The target is the exodeoxyribonuclease 7 small subunit from Ferrovum: MNALFFEITAMTEPAAPESYESALKELEGQLSRLENDPLTLEEALTTYQRGTFLLNYCQSRLAEAEQRIQVLEGEKLQDYRIS

The starting minibinder is: SAEEEAEALKRRFLERRREIQEELERAFPDPESPEYQFVAAYLALGDALSGFIENRPFSAEDKIRVYKILEELLKFTKEVLELLKELKRRR

Modelled complex:
């Protein structure tokens, strides 16, 4: 049922969404704004920066989750904590 | 000139974007995989901002500013791709 593999893509810290799913929805909205809305350059850059925060947070959550998965799997995987 | 600089930065963005796409497809050939989709999201964000700046009459100076930002985006996107490749090798 929950085989949706976000692989735990992380959320942005400032004004963070509550979940990975909501982060993806917000990102789609930011892309639509860039393509469709009559933005000034500064508004477009702010929209872009929000998009990068969402993606960067997702990336950091993925790295963090990989460390957790290795700990849960493997009792002898302690030496892999150098990531 | 500013216009020549903007055009050179645009060409560099497009070249680098293409290289990352090709590397992505080699490393993660299934476009449904989460790794592929994650890297593709960074590329899509870059495409959206590039399209925004190119589809309106912005100055060469504004384009230079945007393409320098996009150059940093692609450097980071490449780092994300390398991280995902490393995680795959460990599995």
């Amino acid at each position: 049922m929950n085989a949706l593999f976000f692989e735990i893509t992380a959320m942005t810290e400032p004004a963070a969404p509550e979940s990975y799913e909501s982060a993806l929805k917000e990102l789609e909205g930011q892309l639509s704004r860039l393509e469709n809305d009559p933005l000034t350059l500064e508004e477009a850059l702010t929209t872009y920066q929000r998009g990068t925060f969402l993606l960067n947070y997702c990336q950091s959550r993925l790295a963090e989750a990989e460390q957790r998965i290795q700990v849960l799997e493997g009792e002898k995987l302690q030496d892999y904590r150098i990531s | 000139s500013a216009e020549e600089e903007a055009e050179a930065l645009k060409r560099r963005f497009l070249e680098r974007r293409r290289e990352i796409q090709e590397e992505l497809e080699r490393a993660f050939p299934d476009p449904e995989s989460p790794e592929y989709q994650f890297v593709a999201a960074y590329l899509a964000l870059g495409d959206a901002l590039s399209g925004f700046i190119e589809n309106r009459p912005f100055s060469a100076e504004d384009k230079i500013r945007v393409y320098k930002i996009l150059e940093e985006l692609l450097k980071f996107t490449k780092e994300v791709l390398e991280l995902l490749k490393e995680l795959k090798r460990r599995r």

Every structure and binding outcome here comes from a prediction, and none is measured.

## Step 1: F76N

Is predicted binding stronger or weaker with F76N, in the binder's helix 3?

Much stronger, and the replacement is kept. The phenylalanine rests against the target's N56, whereas asparagine has no lasting partner. Elsewhere, binder F38 gains contact with target Y20. A bulky ring may be a poor fit beside polar N56, so removing it could let the helices settle together.

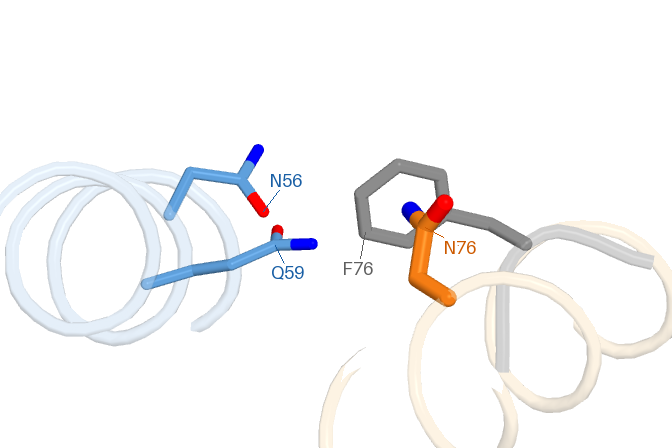
F76N beside target N56 and Q59, with the old side chain gray, the new one orange and target residues blue. Here and below, any dashes link polar atoms that lie close in one sampled model; the text counts only contacts that most of the models share.

## Step 2: Y42M

Is it true that Y42M, in helix 2, would impair recognition of the target?

Yes, predicted recognition falls below that of the best design so far, so Y42 stays. Both side chains lie against the target's L55, so that contact does not explain the drop. Tyrosine's rigid ring and hydroxyl may suit the site better than flexible methionine.

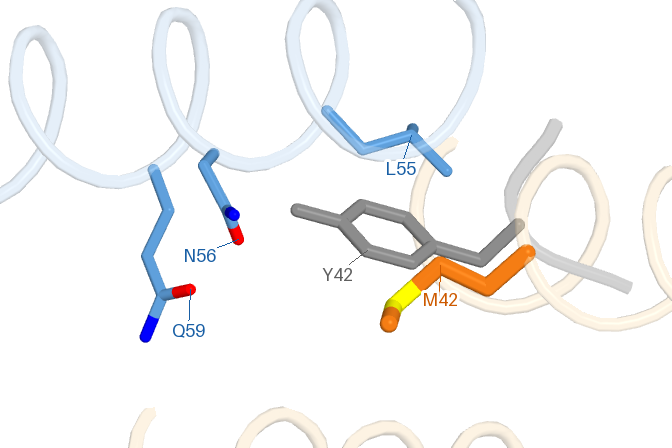
Y42M with target L55, N56 and Q59.

## Step 3: F52E

Would F52E, in helix 2, hurt how this binder sticks to the target?

Yes, it is predicted to hurt badly, and F52 stays. Phenylalanine nestles among the target's L39, L41 and A44. Glutamate trades that packing for a hydrogen bond to the L39 backbone, and other contacts shift across the interface. The bond probably cannot repay the cost of putting a charge in a hydrophobic patch.

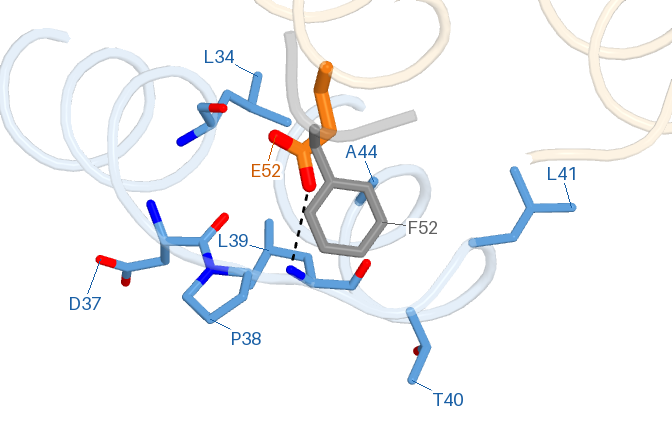
F52E among target residues including L39, L41 and A44.

## Step 4: L73H

Would L73H, in helix 3, make the binder better?

Probably, yes. Predicted binding improves, and H73 joins N76 in the best design so far. Leucine only grazes the target's Y48, while histidine both lies against it and hydrogen-bonds to it. A polar ring seems well matched to tyrosine's ring and hydroxyl. Binder I69 also reaches target L45, although contacts with target Y20 and Q59 are lost.

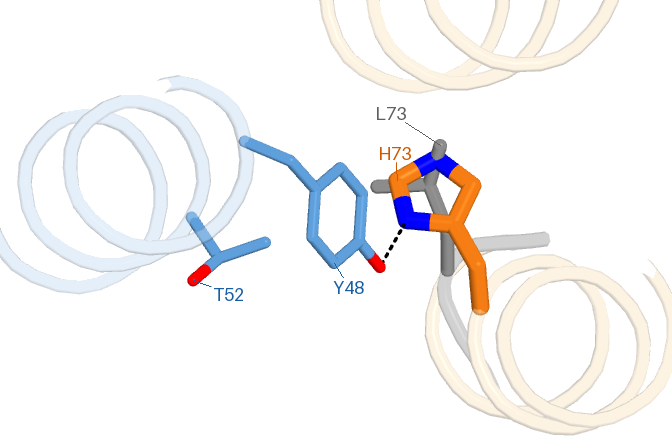
L73H with target Y48 and T52.

## Step 5: R91D

Is R91D, at the binder's C-terminal tip, harmful or helpful to the complex?

Neither; the prediction is roughly neutral, and R91 stays. Arginine forms a salt bridge with the target's E66, and aspartate finds no steady partner. A salt bridge on a loose chain end probably contributes little, since water competes for both charges.

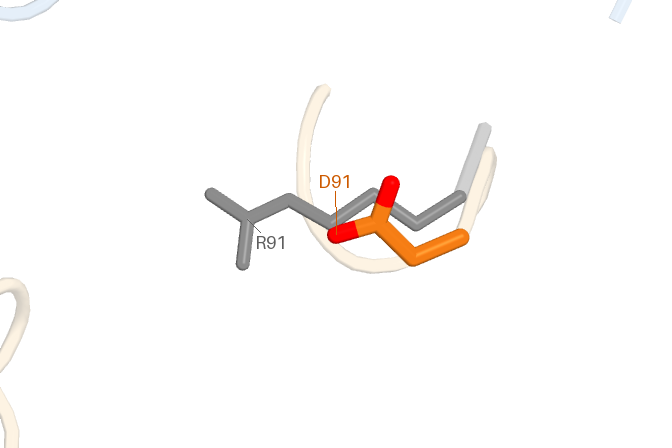
R91D, with the old binder laid onto the new pose.

## Step 6: R90K

Does R90K, at the end of helix 3, make predicted binding stronger or weaker?

Neither; it is about equal, so R90 remains. Arginine brushes the target's Q70, while lysine keeps the charge but holds no contact. Binder Y42 gains a hydrogen bond to target Q59, with no evident benefit.

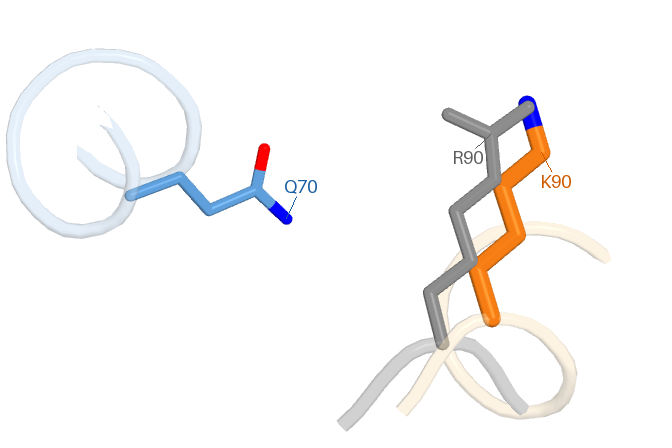
R90K beside target Q70.

## Step 7: I69W

Would I69W, in helix 3, impair recognition of the target?

Yes, predicted recognition is sharply impaired, and I69 stays. Isoleucine sits against the target's L45 and Y48. Tryptophan keeps both and adds Q49, so lost contacts cannot explain the result. Its large double ring may crowd a place where the helices need to lie close.

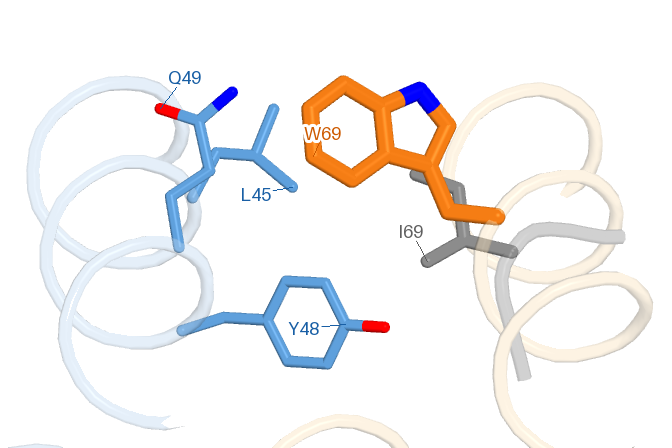
I69W with target L45, Y48 and Q49.

## Step 8: F38L

Would F38L, in helix 2, hurt the binder's hold on the target?

No, it is predicted to help, and L38 is carried forward with H73 and N76. Phenylalanine touches the target's L55, C58, Q59 and L62; leucine keeps only C58 and Q59. However, binder P34 now meets target L62, binder V80 regains target Q59, and binder Y42 hydrogen-bonds to the backbone of target N56. The smaller hydrophobic side chain may let these neighbors move closer.

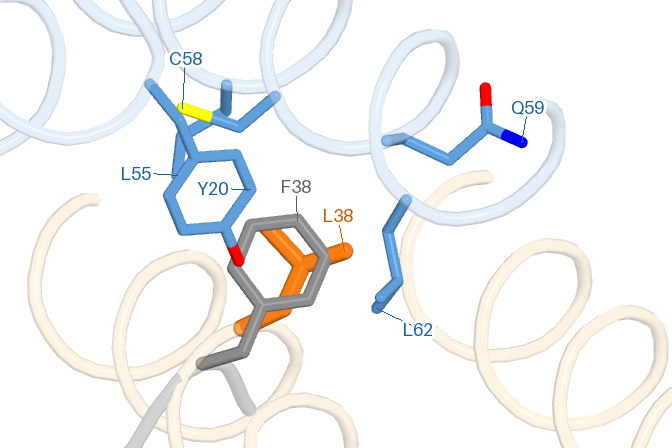
F38L with target Y20, L55, C58, Q59 and L62.

## Step 9: V80N

Would V80N, in helix 3, improve the binder?

Probably not; predicted binding looks unchanged from the best design so far, and V80 stays. Valine and asparagine both lean on the target's Q59, suggesting that this polar neighbor accepts a small side chain of either character.

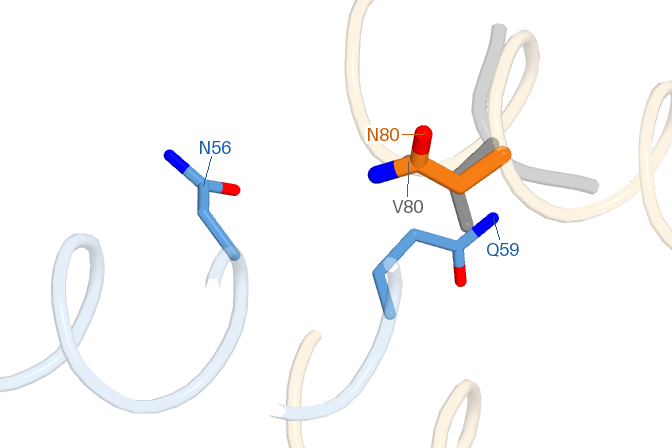
V80N with target N56 and Q59.

## Step 10: R90Q

Does R90Q, at the end of helix 3, harm or help the complex?

Neither; it is computed to be about neutral and is not kept. Glutamine, like arginine, only skims the target's Q70. Together with the lysine result, this suggests that the position is peripheral and its charge matters little.

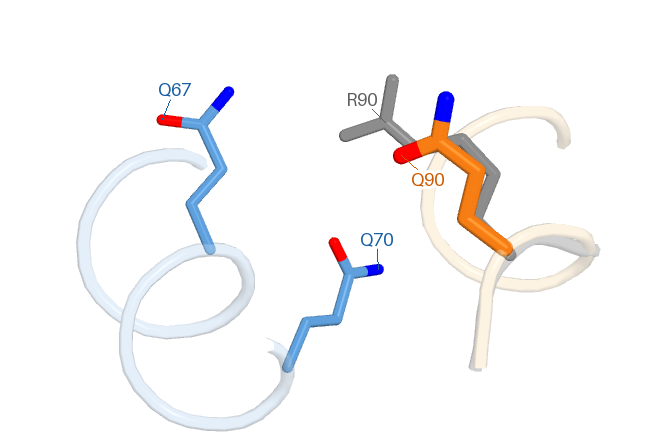
R90Q with target Q67 and Q70.

## Step 11: I69L

Which word fits predicted binding with I69L, in helix 3: stronger or weaker?

Neither; it is about equal, and I69 stays. Leucine keeps the contact with the target's Y48 but loses the one with target L45, as does binder L49. A similarly sized side chain seems acceptable even without those contacts.

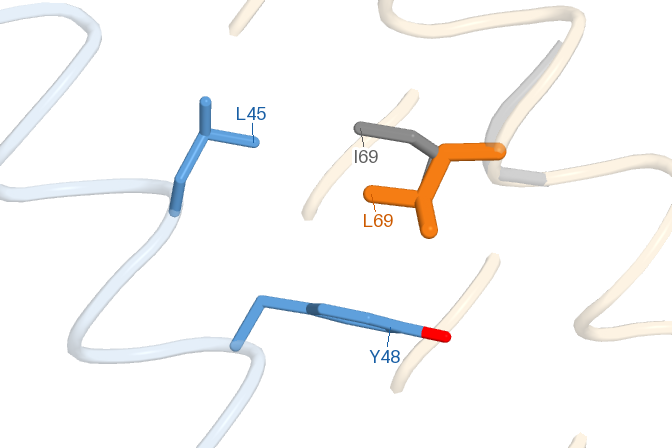
I69L with target L45 and Y48.

## Step 12: I69E

Is it true that I69E, at the same position, would impair recognition?

No, predicted recognition holds steady, and the replacement is not kept. Glutamate gives up the target's L45 but still lies along Y48, perhaps with its charged tip toward water. Since leucine and glutamate are tolerated and tryptophan is not, size appears to matter more here than polarity.

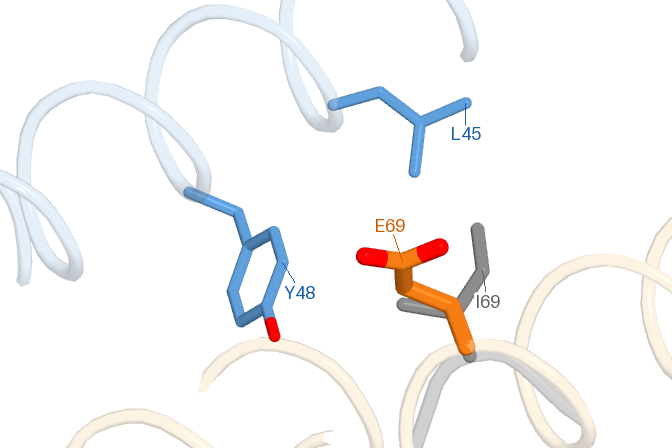
I69E with target L45 and Y48.

## Step 13: F52W

Would F52W, in helix 2, hurt how the binder sticks?

No real effect is predicted, and F52 stays. Tryptophan covers the target's L39, L41 and A44, as phenylalanine does, and adds T40. Meanwhile, binder Y42 loses its bond to the backbone of target N56, and binder L49 parts from target L45. The patch seems to have room for a larger ring without rewarding it.

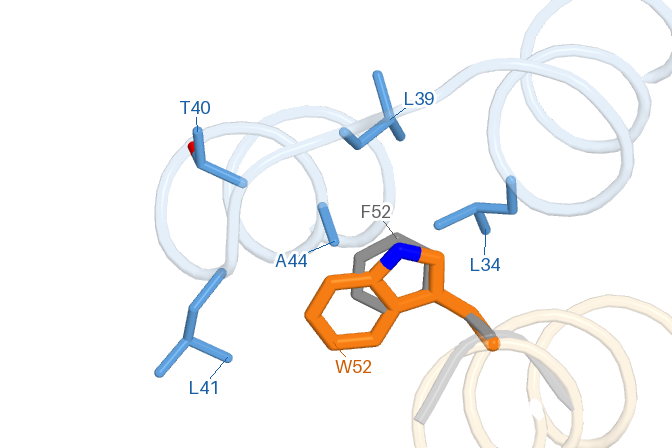
F52W with target L34, L39, T40, L41 and A44.

## Step 14: L87F

Would L87F, late in helix 3, make a better binder?

Probably not; modelled binding looks unchanged, so L87 remains. Leucine touches the target's A63, and phenylalanine also reaches E66. Binder E35 no longer sits near the like charge of target E66, but binder Y42 loses its bond to the backbone of target N56. These changes may cancel out, or each may be minor.

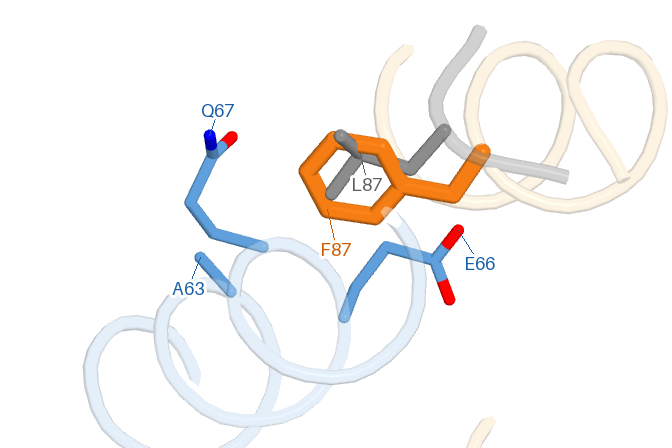
L87F with target A63, E66 and Q67.

## Step 15: L45R

Is L45R, in the middle of the binder's helix 2, harmful or helpful to the complex?

Very harmful, by prediction, and leucine stays. It fills a hollow lined by the target's L31, Y48, G51, T52 and L55. Arginine keeps most of that packing and hydrogen-bonds to target T52 and the Y48 backbone, while binder Y42 loses its bond to the backbone of target N56. Burying a long, charged side chain probably costs far more than the new bonds return.

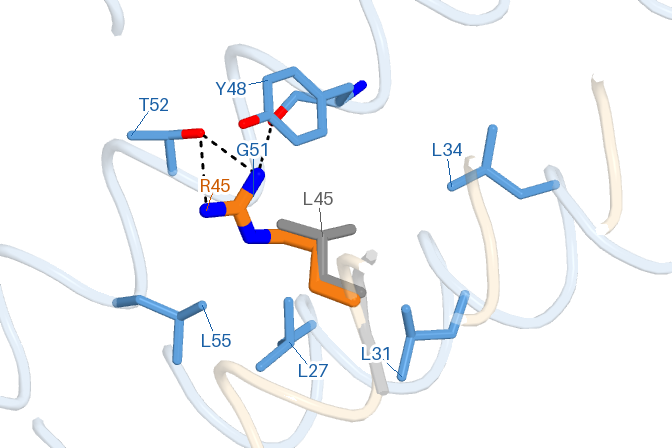
L45R among target residues including L31, Y48, G51, T52 and L55.

## Step 16: F52L

Is binding expected to be stronger or weaker with F52L, in helix 2?

Neither; it comes out about equal, and F52 stays. Leucine keeps the target's L39 and A44 and exchanges L41 for L34. Binder R56 also gains contact with target P38 and a hydrogen bond to the backbone of target L39. Set beside tryptophan and glutamate, this suggests that the site needs a hydrophobic side chain, aromatic or not.

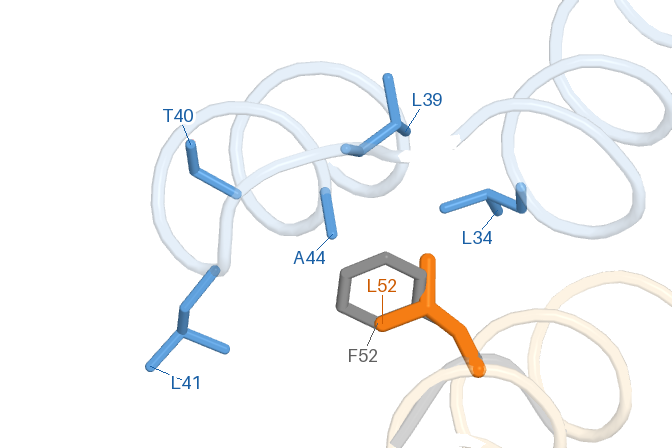
F52L with target L34, L39, T40, L41 and A44.

## Which design ranks highest?

The design carrying F38L, L73H and F76N, which is predicted to bind far better than the start: SAEEEAEALKRRFLERRREIQEELERAFPDPESPEYQLVAAYLALGDALSGFIENRPFSAEDKIRVYKILEEHLKNTKEVLELLKELKRRR

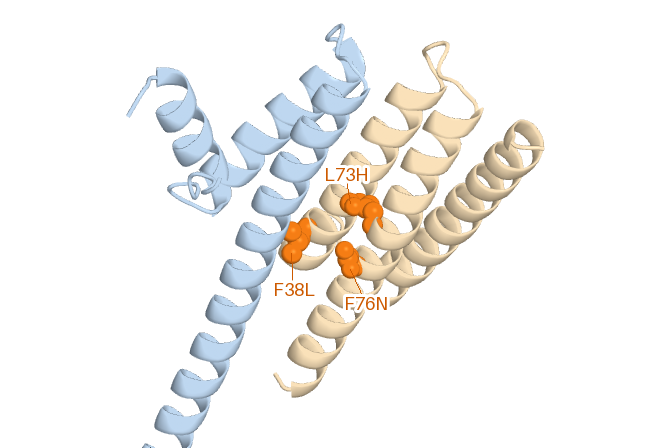
The whole final complex, with the target pale blue, the binder pale orange and the side chains that differ from the start as orange spheres.

## What does this target want from a binder?

The predictions favor a hydrophobic face on helix 2. Binder L45 fills the hollow around target G51, and phenylalanine, leucine or tryptophan at position 52 covers the patch around target L39 and A44. They prefer tyrosine to methionine at 42, where it hydrogen-bonds to target L55 and N56 in the final model, and leucine to phenylalanine at 38.

On helix 3, they favor histidine at 73 to pair with target Y48, and small, polar asparagine over phenylalanine at 76. Position 69 accepts medium-sized side chains, even a charged one. Positions 80, 87, 90 and 91 are indifferent to the replacements tried.

The predictions argue against charge in the hydrophobic sites at 45 and 52, even when it brings hydrogen bonds, and against bulky rings at 69 and 76, even when they add contact with the target.